The target is a DUF3253 domain-containing protein from Aureimonas.

Target sequence: MSKDIRDRIISMVEERAERPVDPAEIARSLVGSDEKQWRLLMTPIRREAIKLAEKGRVVLLRKGRQIDPADLRGVYRISSAAAAGAGKSASVLPVNQ

Starting binder sequence: SIKKIRKYLKKYYKYIDKPKSKKAKRIRKRVVELMAEEDPDIPPDEEFEDWEPEDFMGYVLQWLGIDVGPYTAEEYYEMLLNQ

Backbone model:
């Protein structure tokens, strides 16, 4: 399940390139529209998103701004690191920067 | 118990100007306990102690699957009333 969640986060943020992804969209994509089922994924998704952001694979957005995954609080969205890199990602310095 | 989570989150808003009061902390703890009944991975209440009230409310609403933006606590409360 953790690998499935990570892969889905990455694929969805890359598919959405310009639009941040709501974690509930990821949950629904994994198990469908049954609220009892996808709600169980909201905490695991948050955990895996934080790990990916710590590794520079994605960025976490709070109030439209990138935030340190260690300080994530409240509502968040997930965006690709490549899109954020074009917009000045600080968490990972790509080679071509 | 989703209905109870929404009910106690509405009560939490009534104490938003007194987030460190005994009542506000008790209501927040009750919300977290109810969430933990549905999801055993929910962090313990102590993890939320220094969160701003609007961040806690937004966290719960997003966990519920309500499409929330970077709103104020009052806006989150209005969304709860319309759900």
């Amino acid at each position: 399940m953790s690998k499935d969640i990570r892969d889905r986060i990455i694929s969805m943020v890359e598919e959405r390139a310009e639009r941040p992804v709501d974690p509930a969209e990821i949950a629904r994509s994994l198990v469908g529209s049954d609220e009892k089922q996808w709600r169980l994924l909201m905490t695991p998704i948050r955990r895996e998103a934080i790990k990916l952001a710590e590794k520079g694979r994605v960025v976490l957005l709070r109030k439209g701004r990138q935030i340190d995954p260690a300080d994530l609080r409240g509502v968040y969205r997930i965006s690709s690191a490549a899109a954020a890199g074009a917009g000045k990602s600080a968490s990972v310095l790509p080679v071509n920067q | 118990s989703i209905k109870k989570i929404r009910k106690y989150l509405k009560k939490y808003y009534k104490y938003i100007d007194k987030p460190k009061s005994k009542k506000a902390k008790r209501i927040r703890k009750r919300v977290v306990e109810l969430m933990a009944e549905e999801d055993p991975d929910i962090p313990p209440d102590e993890e939320f102690e220094d969160w701003e009230p609007e961040d806690f409310m937004g966290y719960v609403l997003q966990w519920l699957g309500i499409d929330v933006g970077p709103y104020t606590a009052e806006e989150y409360y209005e969304m709860l009333l319309n759900q």

Every structure and outcome described here comes from computational prediction, and none has been measured in a laboratory.

## Step 1: W51Q/G58Q

Due to W51Q/G58Q, the predicted interaction is severely undermined. In the starting design, the binder's loop residue W51 lies against target R73, and G58, in helix 4, grazes target V75. The variant cannot be placed reliably on the target. Losing an aromatic surface beside arginine could be responsible, as could adding bulk where glycine leaves room. The starting sequence remains the working design.

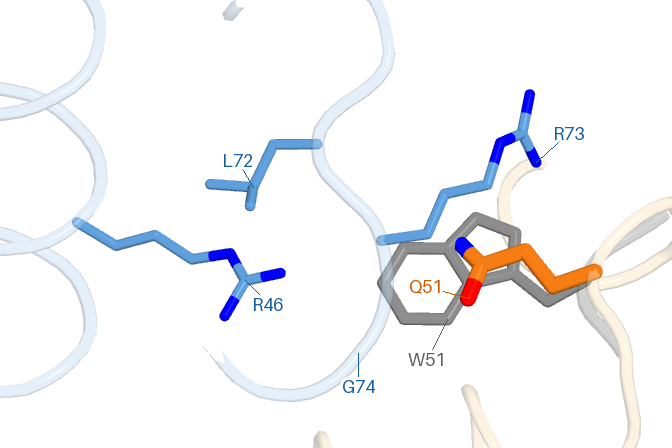
W51Q near target R46, L72, R73 and G74, with the old side chain gray, the new one orange and target residues blue. Dashes in these pictures mark polar contacts in a single prediction; only those that persist from model to model count as bonds in the text.

## Step 2: D41T/E54V

D41T/E54V is predicted to be roughly affinity-neutral. Binder D41 rests on target T43 and forms a salt bridge with R47, whereas threonine only brushes T43. Valine in helix 4 gives up the salt bridge from E54 to target K63. Both charge pairs seem dispensable, perhaps because water competes for them. Neither replacement is kept.

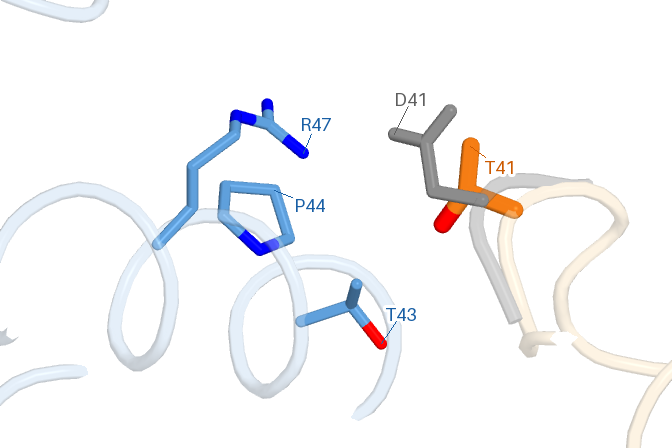
D41T beside target T43, P44 and R47.

## Step 3: G58M/W63Y

Carrying G58M/W63Y, the binder is greatly impaired in predicted binding, and the pair is dropped. Binder W63, in helix 4, covers target R39 and M42 and makes a backbone hydrogen bond to R39. No dependable arrangement emerges for the variant. Tyrosine offers a smaller ring, while methionine may crowd target V75, and either could account for the loss.

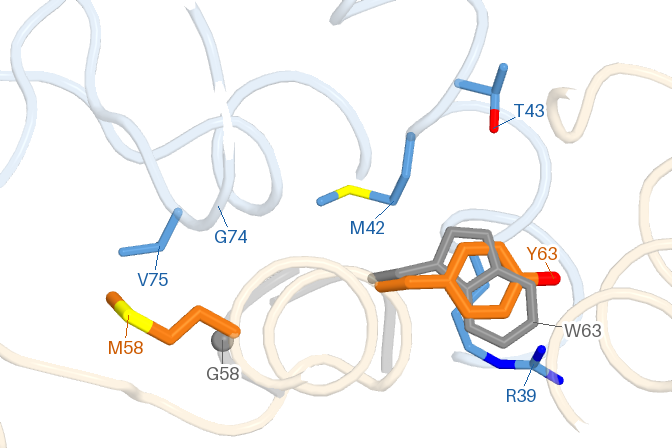
W63Y and G58M with target R39, M42, T43, G74 and V75.

## Step 4: D39A/P70D

According to the prediction, D39A/P70D makes the binder better at holding the target. In one binder loop, alanine trades the hydrogen bond from D39 to target T43 for nonpolar contact with target L40. In another, D70 preserves proline's contact with target K63 and adds a hydrogen bond to its backbone.

Elsewhere, binder W63 loses its backbone bond to target R39, and binder D67 its salt bridge to target R77. A methyl group suits leucine and an acid suits a basic neighborhood, so either replacement may supply the gain. Both enter the working design.

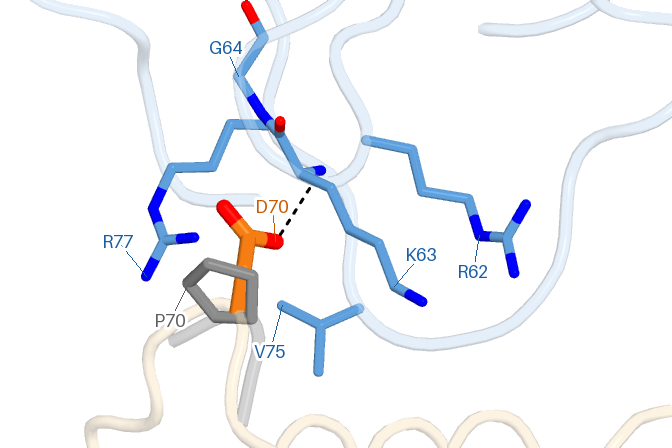
P70D among target R62, K63, G64, V75 and R77.

## Step 5: A39I/D67E

A39I/D67E weakens predicted binding and is set aside. Isoleucine reaches target R39 as well as L40, but binder I2, in helix 1, loses its own hold on R39. Glutamate at binder position 67 leaves the vicinity of target D22, a like charge, without finding a steady partner. The larger side chain at 39 may simply displace a useful contact.

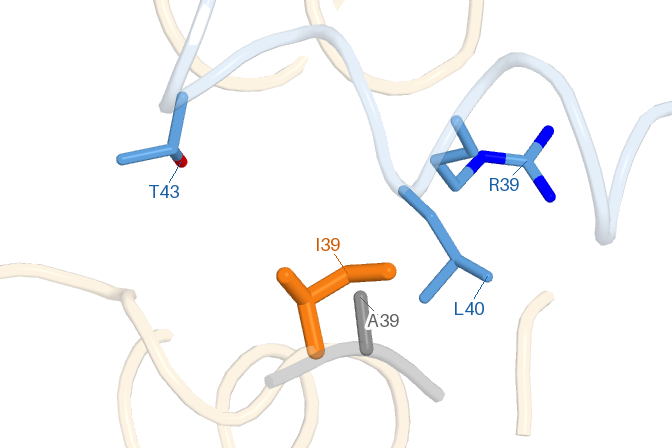
A39I next to target R39, L40 and T43.

## Step 6: P40T/E54A

With P40T/E54A, the modelled interaction is essentially undisturbed. Binder loop position 40 exchanges a faint contact with target L40 for an equally faint one with T43. Alanine removes the salt bridge from binder E54 to target K63, which again appears to matter little. The working design stays as it is.

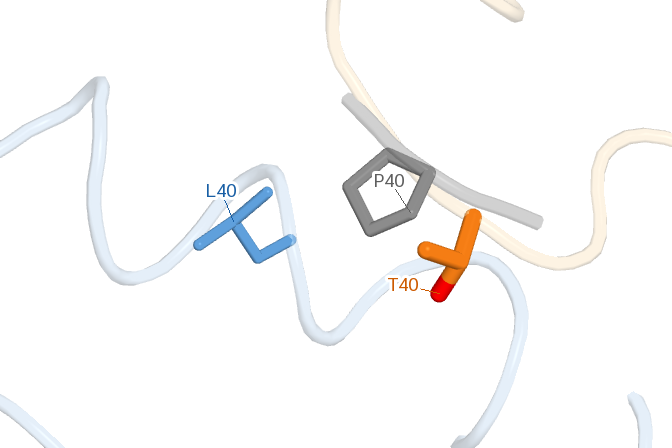
P40T near target L40.

## Step 7: W51D/Q62V

W51D/Q62V is computed to be strongly affinity-reducing, with no trustworthy placement on the target. Binder Q62, in helix 4, fits against target P23 and V75 and hydrogen-bonds to the backbone of target Y76. Valine is shorter and cannot make that bond. Aspartate at binder position 51 could in principle pair with target R73, but lacks tryptophan's broad face. Both are discarded.

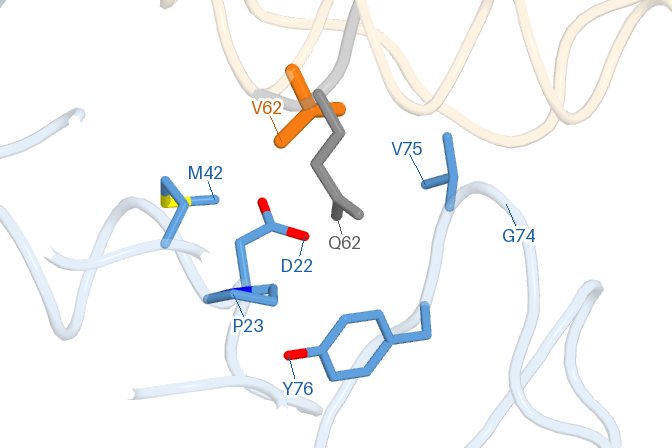
Q62V with target D22, P23, M42, V75 and Y76.

## Step 8: Q62M/L64Y

Carrying Q62M/L64Y, the binder is about level with the working design in predicted binding. Methionine gives up glutamine's hydrogen bond but lies against target P23, V75 and Y76, suggesting that a slim, flexible chain can serve here. Binder Y64, in helix 4, retains the backbone bond to target R39 and also leans on that residue.

Binder E38 gains a salt bridge to target R39, while binder I2 and A39 lose their contacts with target R39 and L40. These exchanges may cancel, and the pair is not adopted.

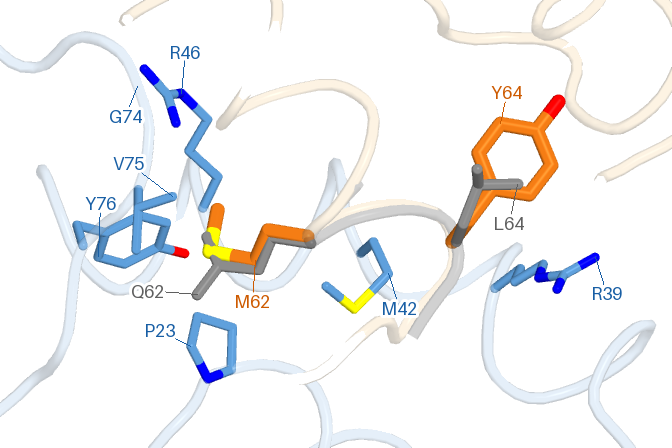
Q62M and L64Y with target P23, R39, M42, V75 and Y76.

## Step 9: D55W/Q62W

The prediction has D55W/Q62W making the binder far worse at holding the target. Binder D55, in helix 4, ordinarily forms a salt bridge with target R62 and sits against R73 and G74. With tryptophan both there and at binder position 62, the pose becomes uncertain. Two large rings may exceed the available space, though their effects cannot be separated. Neither is retained.

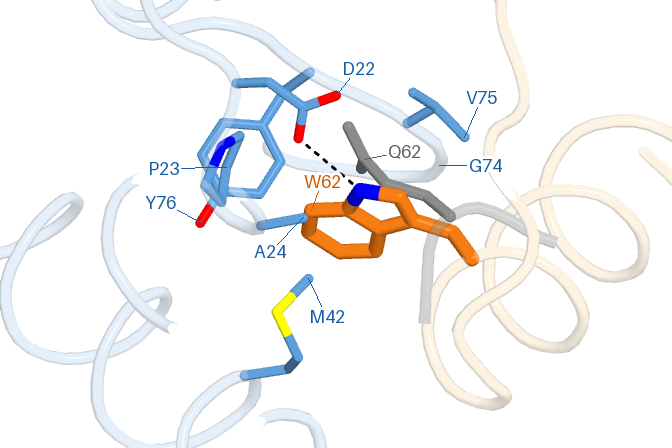
Q62W beside target D22, P23, M42, V75 and Y76.

## Step 10: P43N/G58V

P43N/G58V sharply impairs predicted binding and is rejected. Valine adds contact with target G74 and V75, while asparagine loses the light touch of binder loop residue P43 on target T43. Binder D41 shifts from target T43 to P44, and binder E54 and D70 lose their salt bridge and hydrogen bond to target K63.

Glutamine, methionine and valine at position 58 have each accompanied a large decline. Helix 4 may need glycine to sit close to the target, although every case includes a second replacement.

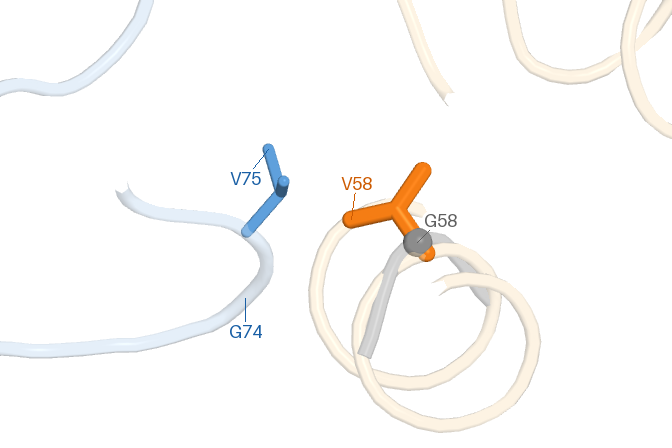
G58V against target G74 and V75.

## Step 11: A39G/Y59T

Due to A39G/Y59T, the predicted interaction is undermined. Glycine retains only a trace of alanine's contact with target L40. In helix 4, threonine hydrogen-bonds to the backbone of target G74 but gives up the packing of Y59 against R46 and G74. Binder W63 also slips off target R39. One new bond probably cannot repay the lost surface, and the working design keeps A39 and Y59.

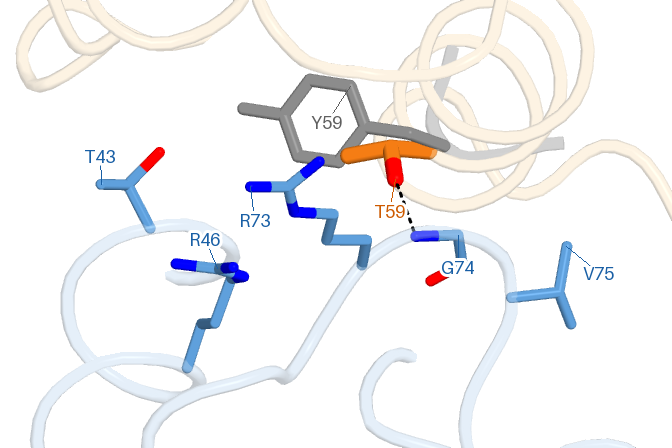
Y59T near target T43, R46, R73, G74 and V75.

## Step 12: A39V/Q62Y

A39V/Q62Y is expected to be heavily affinity-reducing. Valine still meets target L40. Tyrosine hydrogen-bonds to target D22 and contacts D22, P23, M42 and V75, but lacks glutamine's bond to the backbone of target Y76. Meanwhile, binder Y59 loses target R46, and binder W63 loses target R39 and M42. The new ring appears to settle in at its neighbors' expense. The pair goes no further.

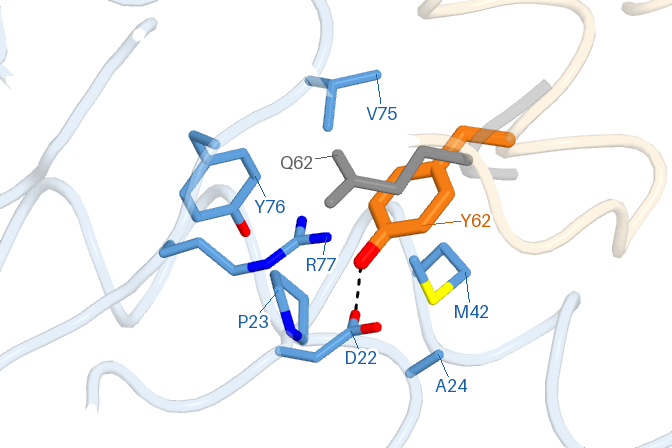
Q62Y among target D22, P23, M42, V75 and Y76.

## Step 13: I2L/V68E

Carrying I2L/V68E, the binder is largely unchanged in computed binding. Leucine rests on target R39 as isoleucine does. Glutamate at binder loop position 68 loses valine's contact with target V75 and approaches the like charge of D22, yet the backbone bond to R77 survives. Binder W63 regains its backbone bond to target R39. Position 68 may contribute mostly through its main chain. Neither replacement is carried forward.

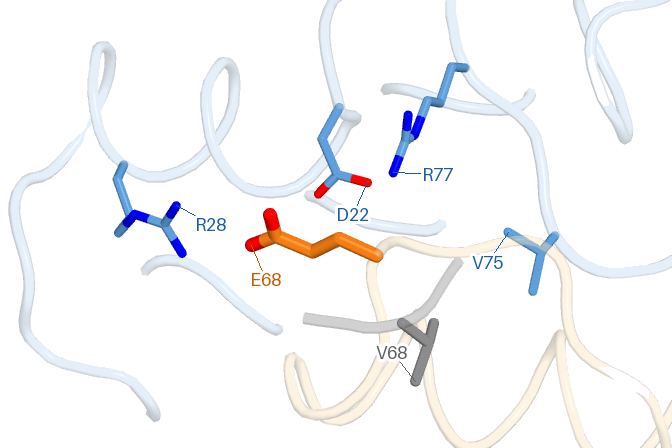
V68E with target D22, R28, V75 and R77.

## Step 14: E54A/D55K

According to the prediction, E54A/D55K makes the binder better at holding the target, and both join the working design. Alanine drops the salt bridge to target K63. Lysine replaces the bridge to target R62 with a nearby like charge, but its long chain lies along R62 while maintaining contact with R73 and G74.

Binder D70 now contacts and forms a salt bridge with target R62, losing its hydrogen bond to K63. Binder D67 recovers its bridge to target R77, and binder V68 leaves target V75. Since E54A was part of a neutral pair in step 6, lysine is the likelier contributor, perhaps through added packing and by freeing target R62 for D70.

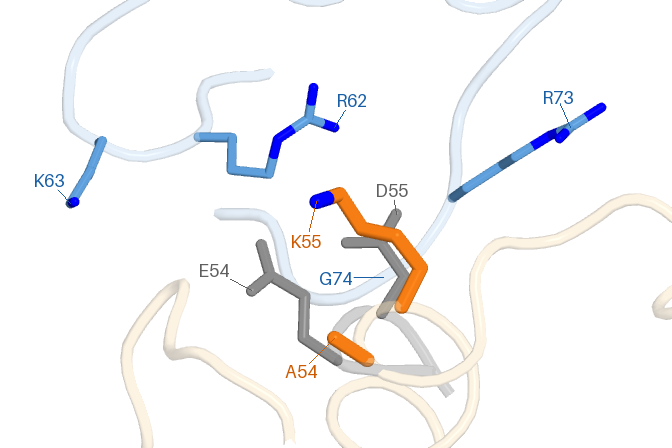
D55K and E54A beside target R62, K63, R73 and G74.

## Step 15: G65L/D70E

G65L/D70E drastically weakens predicted binding, leaving no reliable pose. Binder G65 lies in a loop just within reach of target W38, where leucine could clash or restrict the backbone. Glutamate preserves the charge of binder D70, but its extra length could spoil the fit against target R62 and K63. The cause is unresolved, and both are dropped.

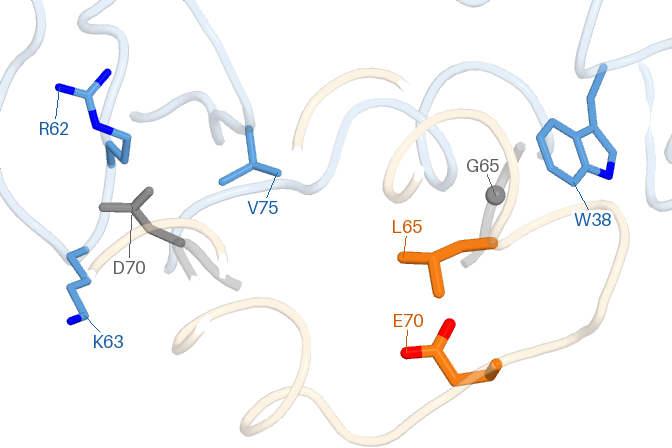
D70E and G65L, laid onto the earlier design's pose, with target W38, R62, K63 and V75.

## Step 16: W51H/Y76R

With W51H/Y76R, the modelled interaction is badly undermined, and the binder's position becomes uncertain. Histidine offers target R73 a smaller ring than tryptophan does. Binder Y76, in helix 5, only skims target V75, and arginine there brings positive charge toward an already basic surface. All three replacements of W51 have accompanied large losses, which points to tryptophan's importance without isolating it. The working design is unchanged.

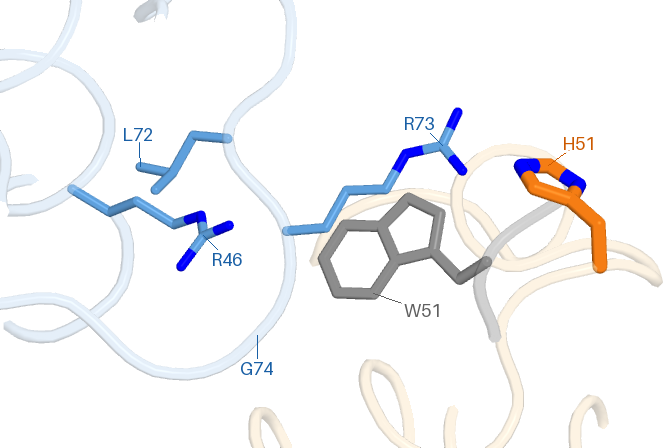
W51H, laid onto the earlier design's pose, near target R46, L72, R73 and G74.

## Step 17: Q62R/L64Q

Q62R/L64Q is predicted to be strongly affinity-reducing and yields no convincing complex. Arginine puts a longer, charged side chain where binder Q62 fits against target P23, V75 and Y76. Binder L64 bonds to target R39 through its backbone, which glutamine could also do. That makes arginine the more obvious suspect, though leucine may help support the binder's fold. Neither is kept.

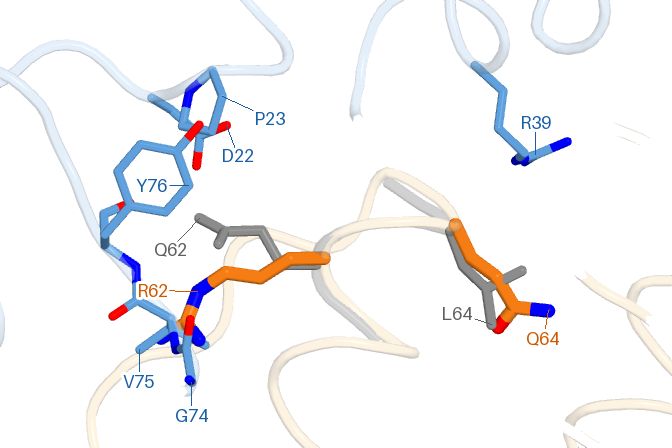
Q62R and L64Q, laid onto the earlier design's pose, with target D22, P23, R39, V75 and Y76.

## Step 18: M79L/L81E

Carrying M79L/L81E, the binder is improved in predicted binding. Both positions lie in helix 5, and neither has a steady target contact before or after, so the contacts do not explain the gain. An indirect effect on the fold or overall charge is possible. Both pass into the working design.

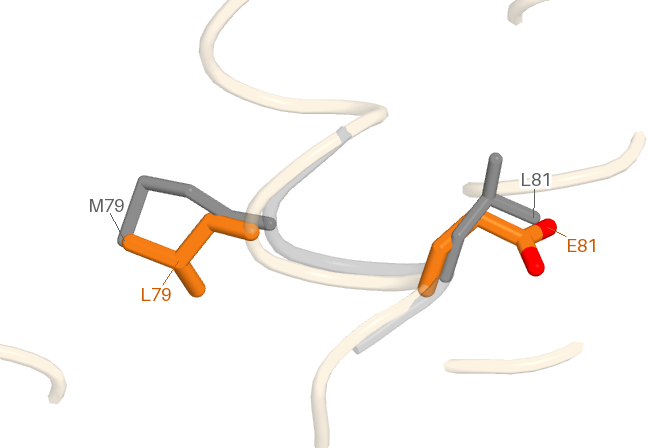
M79L and L81E, with no target residue close enough to be drawn.

## Step 19: K55D/G69A

The prediction has K55D/G69A making the binder worse at holding the target, so the pair is not adopted. Aspartate restores the salt bridge to target R62 and still meets R73 and G74, but lacks lysine's packing along R62. Alanine at binder loop position 69 keeps glycine's faint contact with target V75 and loses the one with R77. Binder Q62 also stops resting on target Y76, though its hydrogen bond remains. The result fits a preference for lysine at 55, but G69A may share responsibility.

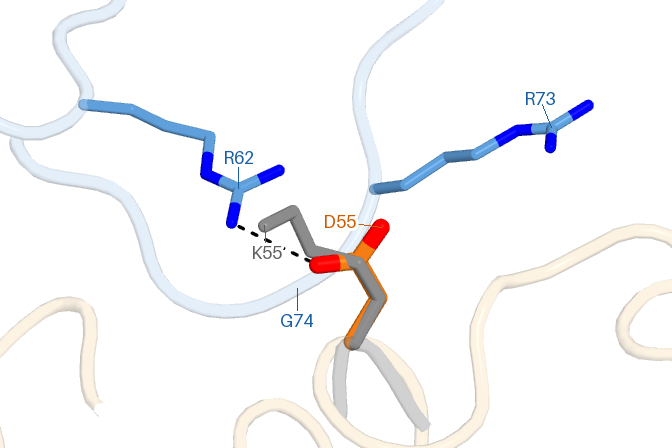
K55D beside target R62, R73 and G74.

## What the predictions favor

The best design comes from step 18 and carries D39A/E54A/D55K/P70D/M79L/L81E. Its predicted binding is far better than that of the start, and its interface is modelled with confidence.

Final binder sequence: SIKKIRKYLKKYYKYIDKPKSKKAKRIRKRVVELMAEEAPDIPPDEEFEDWEPAKFMGYVLQWLGIDVGDYTAEEYYELLENQ

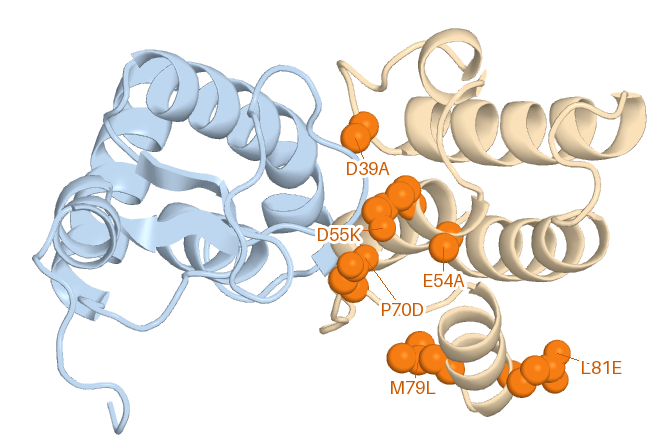
The whole final complex, with the target pale blue, the binder pale orange and side chains that differ from the start as orange spheres.

Because replacements come in pairs, preferences at single positions remain inferences. The predictions favor broad aromatic side chains against the target's arginines: binder W51 on R73, Y59 on R46, and W63 on R39 and M42. Binder position 62 suits a slim chain against target P23, V75 and Y76. Glutamine adds a hydrogen bond there, and methionine appears tolerable.

Around this core, the predictions favor alanine at binder position 39 against target L40, isoleucine or leucine at 2 against target R39, and lysine at 55 with aspartate at 70 around target R62. Binder D50, L64 and V68 contribute backbone hydrogen bonds to target R73, R39 and R77, respectively, and binder D67 pairs with target R77. The salt bridges from binder positions 41 and 54 seem optional.

The modelled results argue against shrinking the binder's aromatics, adding side chains at G58 and possibly G65, or placing valine, arginine or a ring at 62. They also caution against judging by charge alone: on this basic surface, close fit appears to count for more than an additional salt bridge.